Redesigning an antibody Fv against a bacteriophage CI repressor

The target was the bacteriophage CI repressor from Sodalis, possibly a single domain of it: MNYSTKPILTINFKAGGGAVLDRIIQSYGFDTKIEYCKHLGITASNLSMRYKRDLYPSDLVVKCLVNTGVRMEWLTGGQ

The starting heavy chain (HC) and light chain (LC), each numbered sequentially, were: VH: QVQLQQSGAELVRPGTSVKVSCKASGYTFTDYFMEWIKQRPGQGLEWIGVIDPEELDTNYNEKFRVKATLTADKSSSTAYMQLSSLTSDDSAVYFCARDNFDYWGQGTLVTVSA VL: DIVMTQAAPSVPVTPGESVSISCRSSKSVLDEDGEYDLFWFLQRPGQSPQVLIYRASNRASGVPDRFSGSGSGTAFTLRISRVEAEDVGVYYCMQANQAPITFGSGTRLEIK

Co-folded model of the target and the binder:
Amino acid sequence: MNYSTKPILTINFKAGGGAVLDRIIQSYGFDTKIEYCKHLGITASNLSMRYKRDLYPSDLVVKCLVNTGVRMEWLTGGQ
Amino acid sequence: QVQLQQSGAELVRPGTSVKVSCKASGYTFTDYFMEWIKQRPGQGLEWIGVIDPEELDTNYNEKFRVKATLTADKSSSTAYMQLSSLTSDDSAVYFCARDNFDYWGQGTLVTVSA
Amino acid sequence: DIVMTQAAPSVPVTPGESVSISCRSSKSVLDEDGEYDLFWFLQRPGQSPQVLIYRASNRASGVPDRFSGSGSGTAFTLRISRVEAEDVGVYYCMQANQAPITFGSGTRLEIK
Repeated sequence: MNYSTKPILTINFKAGGGAVLDRIIQSYGFDTKIEYCKHLGITASNLSMRYKRDLYPSDLVVKCLVNTGVRMEWLTGGQ
Repeated sequence: QVQLQQSGAELVRPGTSVKVSCKASGYTFTDYFMEWIKQRPGQGLEWIGVIDPEELDTNYNEKFRVKATLTADKSSSTAYMQLSSLTSDDSAVYFCARDNFDYWGQGTLVTVSA
Repeated sequence: DIVMTQAAPSVPVTPGESVSISCRSSKSVLDEDGEYDLFWFLQRPGQSPQVLIYRASNRASGVPDRFSGSGSGTAFTLRISRVEAEDVGVYYCMQANQAPITFGSGTRLEIK
């Protein structure tokens, strides 16, 4: 089991959520944002609003880590 | 100023196809999804589908999946909707709208007449 | 599909008075962030729809504060205070939570 060697993850819960959403979509193996929307049954408008709010999608991060097993440091911070 | 300029009215025969354009200006075309909406005379609004002009992927309302084809041209900042195998049920005003519906085109009237 | 119901096809109002327009969704339109993906539009005769309210209660840019949206669960209300002649048109609610996007059938505001 791999985990960060840093003592504290740096997460801005008020910004940067769009980049995390991009990595979530990539982690599931979807090539496009619309493909992700189709899989979930959500609208592109719903997804667009999440990007505009730029809030950290903590619930989606946890699900993504469980479902895909990508590295936590990369998914949460791009490292 | 954000503007969505749609192509002019179309009078077409059943069984043919028509292509409606929606030219975007005043913003970065590829930063926003583009939605398409149908309105029949005296009736409500129906969502046709959406295109991501950056990735060129689409999602359709199942009702329109065979009827409509959405495309976009990044170099001209123009979204397109093609309607195929036209029938009288396709006579309507068609709108493009930028994602989250804050700006709409002026509408394109399509009339299918024998 | 989420069905959006506007039970009143028209609502008469006296200029200067207030009116409320109701909309219900057949399923929740609450997203994972706790926001309602519920929009209100006005379509004046011969014009494109114009967004008035997004996320159930937020006024779109340039919309007068006499327009307000409220609601929770599956029931939503658009309130128009001090109605003016230019408010005449058809009001639509719309959900953008789940595909396909769906609209209510519209409520026509008529001046008495």

Nothing was measured in the laboratory; all structures and effects on binding are a model's predictions.

Round 1 tested HC N59W, in CDR-H2, where the asparagine rested against target K38. The variant was level with the starting design by the score. The tryptophan also reached target C37 and I42, but LC A99 lost its backbone hydrogen bond to target G41, which may have cancelled any gain. The starting design remained the current lead.

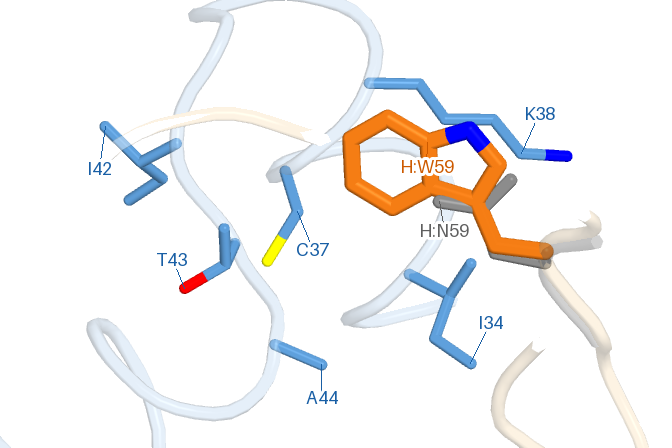
HC N59W near target C37, K38 and I42, with the old side chain in gray, the new one in orange and target residues in blue. Each close-up shows one of several predicted models, with close polar atoms joined by dashes; the discussion ignores those that don't recur across predictions.

Round 2 combined HC F33Y+D57L. In CDR-H1, F33 lay against target K33, I34, A44 and S48; in CDR-H2, D57 hydrogen-bonded to target T32 and touched I34. The pair was predicted to bind far worse and was dropped. The tyrosine now met target N46, M49, R53 and L55, while the leucine only grazed another patch. Such different partners suggest that the whole Fv had shifted, though either swap could have been responsible.

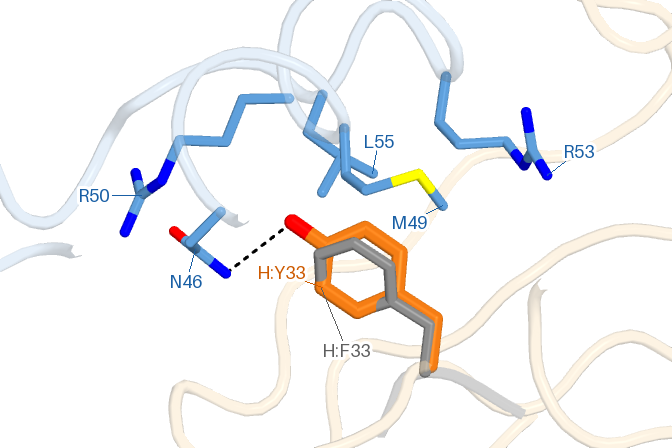
HC F33Y near target N46, M49, R53 and L55, with the old binder laid onto the new pose.

Round 3 made LC Q98L in CDR-L3, replacing a glutamine that brushed target G41 and T43. It outperformed the starting design in silico and became the current lead. The leucine settled against target I42, and the backbone of LC N97 gained a hydrogen bond to target N46, although LC D37 lost one. A nonpolar side chain probably suited the neighboring isoleucine better than an amide did.

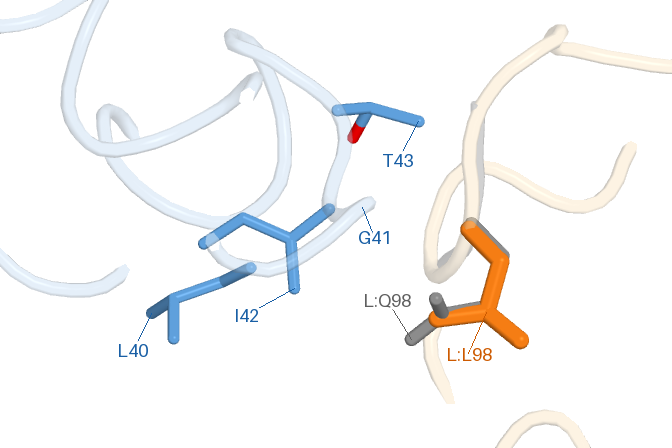
LC Q98L beside target G41, I42 and T43.

Round 4 introduced HC E35Y+V50P+D99F. E35 lay at the fringe of target A44 and S45, V50 touched A44, and D99 in CDR-H3 touched S45. The combination was expected to hurt greatly and was discarded. The model could not place the Fv reliably, so no new contacts could be read. Two aromatic rings may have crowded these small target residues, or proline may have distorted its strand.

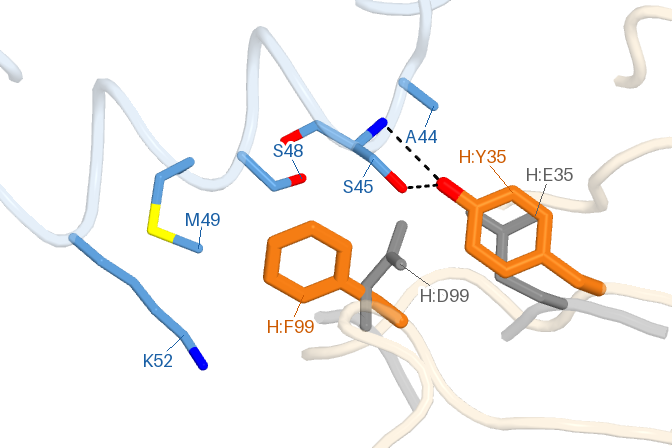
HC D99F and E35Y near target A44, S45 and S48.

Round 5 joined HC Y32R with LC E32P+N97E. HC Y32 had no steady partner, LC E32 in CDR-L1 formed a salt bridge with target R50, and LC N97 hydrogen-bonded to target T43 and N46. Superior by the score, this variant became the current lead. The arginine skimmed target S48, the proline met target D59, and the glutamate kept bonds to T43 and N46. HC E35 also gained a hydrogen bond to target S45. No single swap could be credited, but the E32 salt bridge appeared dispensable.

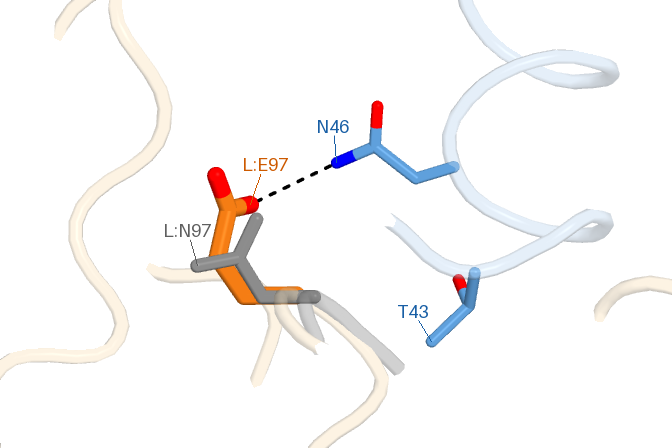
LC N97E with target T43 and N46.

Round 6 tried HC F33I+D57W. The phenylalanine contacted target K33, A44 and S48, while the aspartate bonded to target T32 and touched I34. This design underperformed severely in silico and was set aside. No dependable binding geometry emerged. Removing a flat ring at one site and adding bulk at the other could each have spoiled the fit.

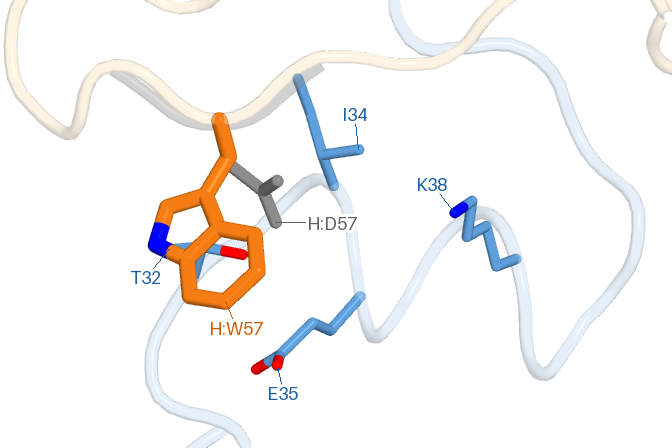
HC D57W near target T32, I34, E35 and K38.

Round 7 changed only that phenylalanine, with HC F33R, at its site against target K33, A44 and S48. The variant was predicted to bind worse and was not kept. Arginine retained A44 and hydrogen-bonded to S48 but lost K33, and HC D52 left target I34. A flexible, charged chain was probably a poor substitute for a ring on this partly nonpolar surface, particularly near a lysine.

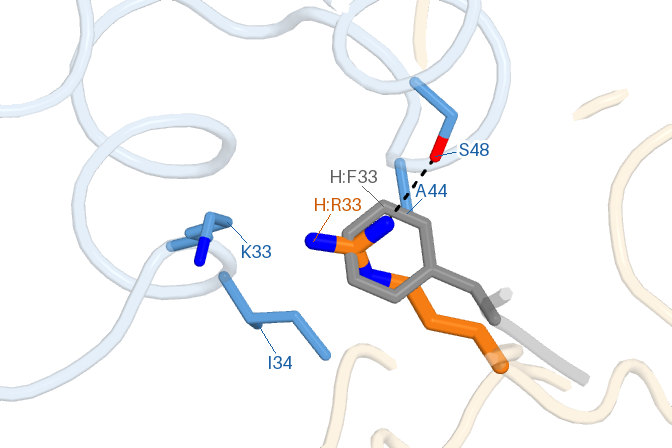
HC F33R among target K33, I34, A44 and S48.

Round 8 examined HC N100P in CDR-H3. The asparagine hydrogen-bonded to target S45 through both backbone and side chain, and touched M49. The swap was inferior by the score and was rejected. Proline kept only the M49 contact, and HC E35 also lost its bond to S45. With neither a backbone NH nor a polar side chain, proline presumably could not sustain this network.

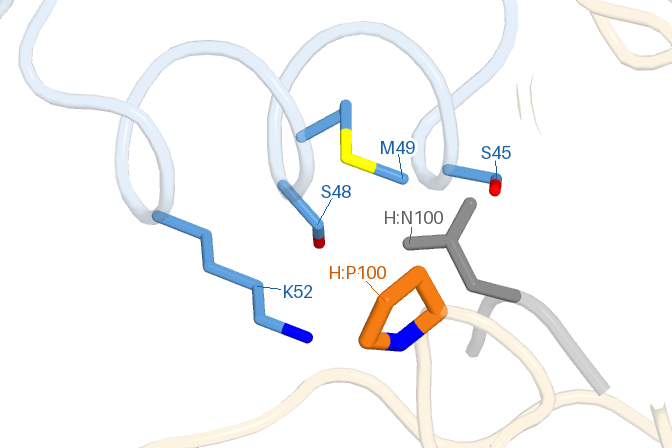
HC N100P near target S45, S48 and M49.

Round 9 paired HC D99G with LC L98W. The aspartate touched target S45 and hydrogen-bonded to S48, while the leucine now lay loosely along target G41, I42 and T43. Binding was predicted to be much worse, so the current lead stood. Tryptophan pressed against G41 and I42, but glycine held no steady contact, and the bonding around S45 was rearranged. Losing the aspartate was a plausible cause, though the tryptophan may have contributed.

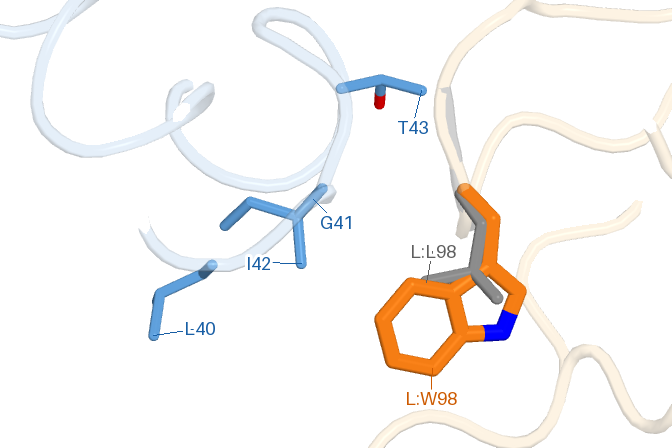
LC L98W beside target G41, I42 and T43.

Round 10 combined HC D99S+N100D with LC L98K. The two HC residues held target S45 and S48, and the leucine bordered target I42. The set underperformed in silico and was abandoned. Serine still bonded to S48, but the new aspartate touched only target M49, and lysine made just glancing contacts. Unlike asparagine, aspartate cannot donate a side-chain hydrogen bond, which may partly explain the lost hold on S45.

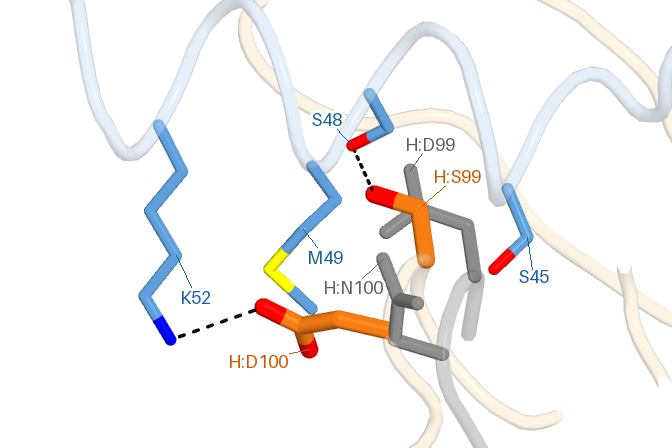
HC N100D and D99S near target S45, S48 and M49.

Round 11 tested HC D57Y alone. The aspartate bonded to target T32 and touched I34, but also sat near the like charge of target E35. The swap was far inferior by the score and was not retained. Tyrosine spread across target T32, I34, E35 and K38 without the hydrogen bond. Together with the leucine and tryptophan variants, this suggested that a short hydrogen-bond acceptor mattered more here than wider contact or relief of repulsion.

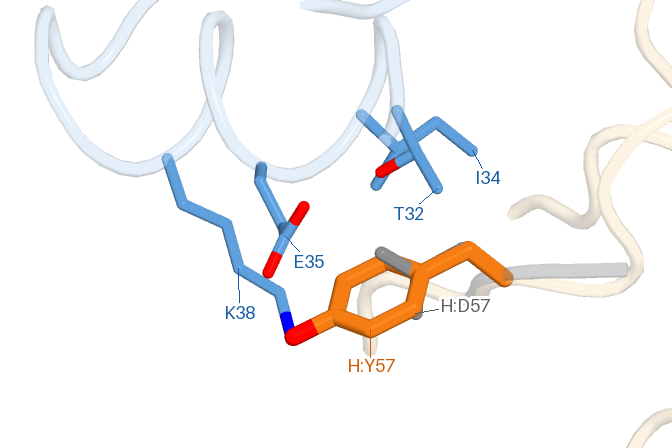
HC D57Y against target T32, I34, E35 and K38.

Round 12 made LC D31Y+L98Y. D31 in CDR-L1 hydrogen-bonded to target N46, and L98 skirted the target's G41–T43 loop. The pair was expected neither to help nor to hurt, and the current lead stayed. Y31 lay against N46 and R50, while Y98 remained loosely associated with the loop. Ring contact may have compensated for the lost hydrogen bond.

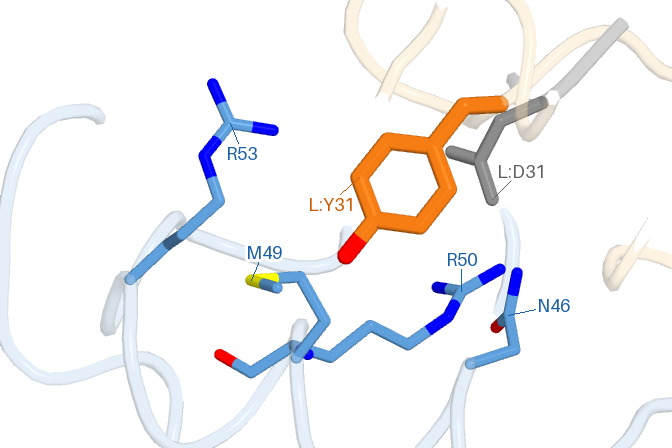
LC D31Y near target N46 and R50.

Round 13 introduced HC R32Q+F33W, where arginine grazed target S48 and phenylalanine covered target K33, A44 and S48. Predicted to bind worse, the variant was dropped. Glutamine brushed target K52, and tryptophan kept the old partners while adding L47. However, HC E35, D99 and N100 each lost an interaction with target S45. The larger ring may have nudged them away, although its effect was not isolated.

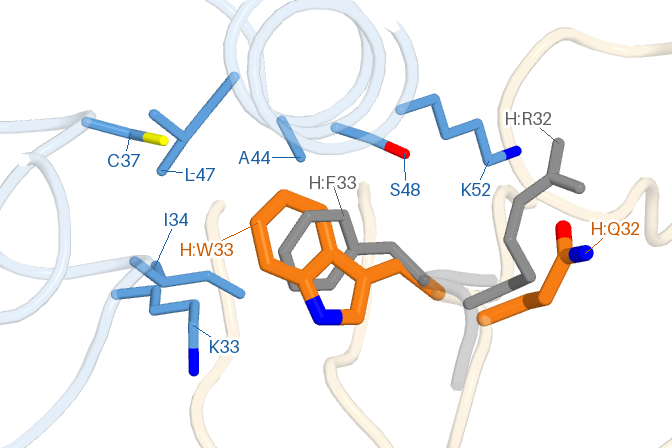
HC F33W and R32Q near target K33, A44, L47, S48 and K52.

Round 14 tried HC D99S with LC E97Y. D99 engaged target S45 and S48, while E97 bonded to target T43 through its backbone and to N46 through its side chain. The combination was expected to hurt and was not adopted. Serine kept the S48 bond and tyrosine the T43 bond, but both gave up their other partner. Either loss could have mattered, and new salt bridges elsewhere apparently did not compensate.

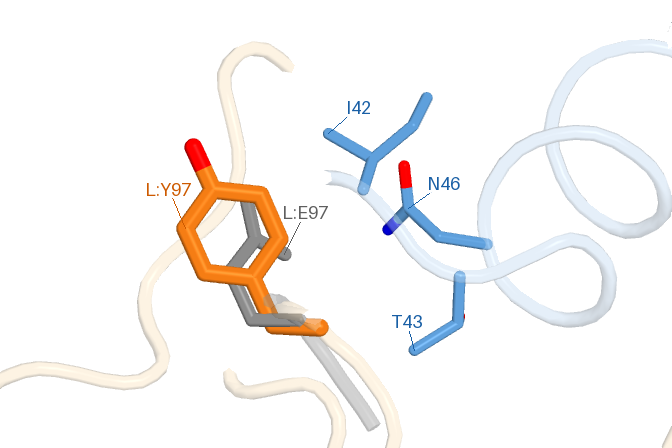
LC E97Y beside target T43 and N46.

Round 15 joined HC T58D with LC P32G. The threonine's backbone, in CDR-H2, hydrogen-bonded to target K38, and the proline touched target D59. This pair was predicted to bind better and became the current lead. Aspartate preserved the backbone bond, while glycine only skimmed target R50 and D59. The contacts did not explain the gain; added negative charge near K38 or a more flexible CDR-L1 were possibilities.

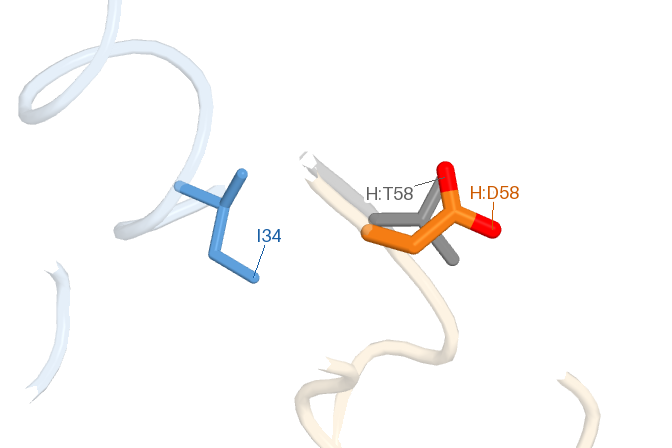
HC T58D with target I34.

Round 16 tested HC E35R with LC I101L. The glutamate hydrogen-bonded to target S45, and the isoleucine rested on target T43. The design fell far below the current lead in silico and was discarded. Its placement on the target was too uncertain to interpret. Reversing a charge while lengthening the side chain seemed the likelier disruption, but the leucine was not tested separately.

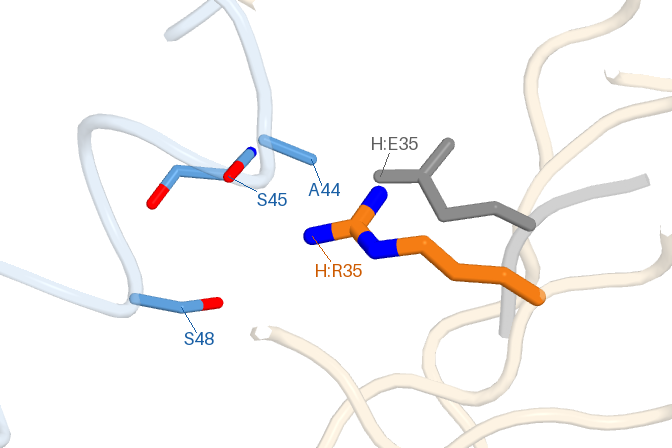
HC E35R near target A44, S45 and S48.

Round 17 made HC R32L+D99E. The arginine lay at the edge of target S48, and the aspartate touched S45 and bonded to S48. The result was about equal by the score, leaving the current lead in place. Leucine grazed target K52, while glutamate kept the S48 bond and formed a salt bridge with K52. Hydrogen bonds from HC E35 and N100 to target S45 disappeared, perhaps offsetting that gain.

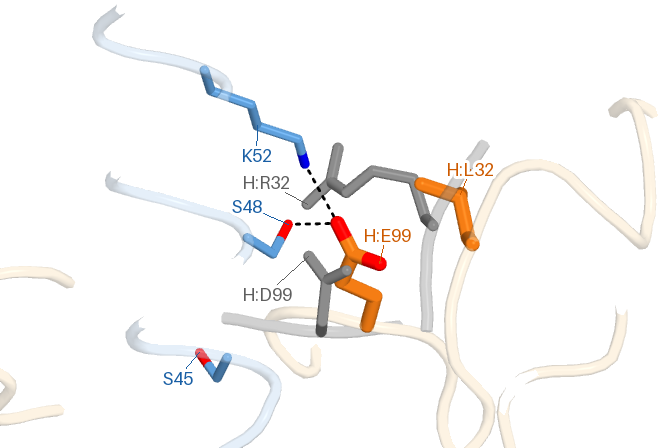
HC D99E and R32L near target S45, S48 and K52.

The best design came from round 15 and carried HC Y32R+T58D and LC E32G+N97E+Q98L. It was predicted to bind far better than the starting design, with a confidently modelled interface. Its sequence was: VH: QVQLQQSGAELVRPGTSVKVSCKASGYTFTDRFMEWIKQRPGQGLEWIGVIDPEELDDNYNEKFRVKATLTADKSSSTAYMQLSSLTSDDSAVYFCARDNFDYWGQGTLVTVSA VL: DIVMTQAAPSVPVTPGESVSISCRSSKSVLDGDGEYDLFWFLQRPGQSPQVLIYRASNRASGVPDRFSGSGSGTAFTLRISRVEAEDVGVYYCMQAELAPITFGSGTRLEIK

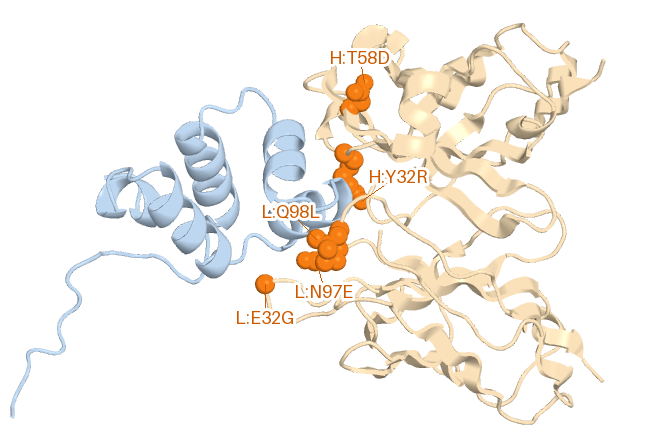
The final complex, with the target in pale blue, the binder in pale orange and side chains that differ from the start as orange spheres.

The predictions favored phenylalanine at HC 33, against target K33, A44 and S48, and a short hydrogen-bond acceptor, aspartate, at HC 57 beside target T32. Target S45 and S48 were best served by a polar cluster of HC E35, an acidic residue at HC 99 and HC N100. On the LC, the favored design held target G41 and T43 through CDR-L3 backbone bonds, placed leucine 98 against target I42, and offered glutamate 97 to target N46. LC D31 and D33 paired with target R50 and R53, although D31 appeared replaceable.

The predictions argued against large hydrophobic residues at HC 57, arginine at HC 33 and proline at HC 100. Less certainly, because other swaps accompanied them, they disfavored the other replacements tried at HC 33, bulky residues at HC 35, and glycine, serine or phenylalanine at HC 99. Wider contact alone was seldom rewarded when it came at the cost of an existing hydrogen bond.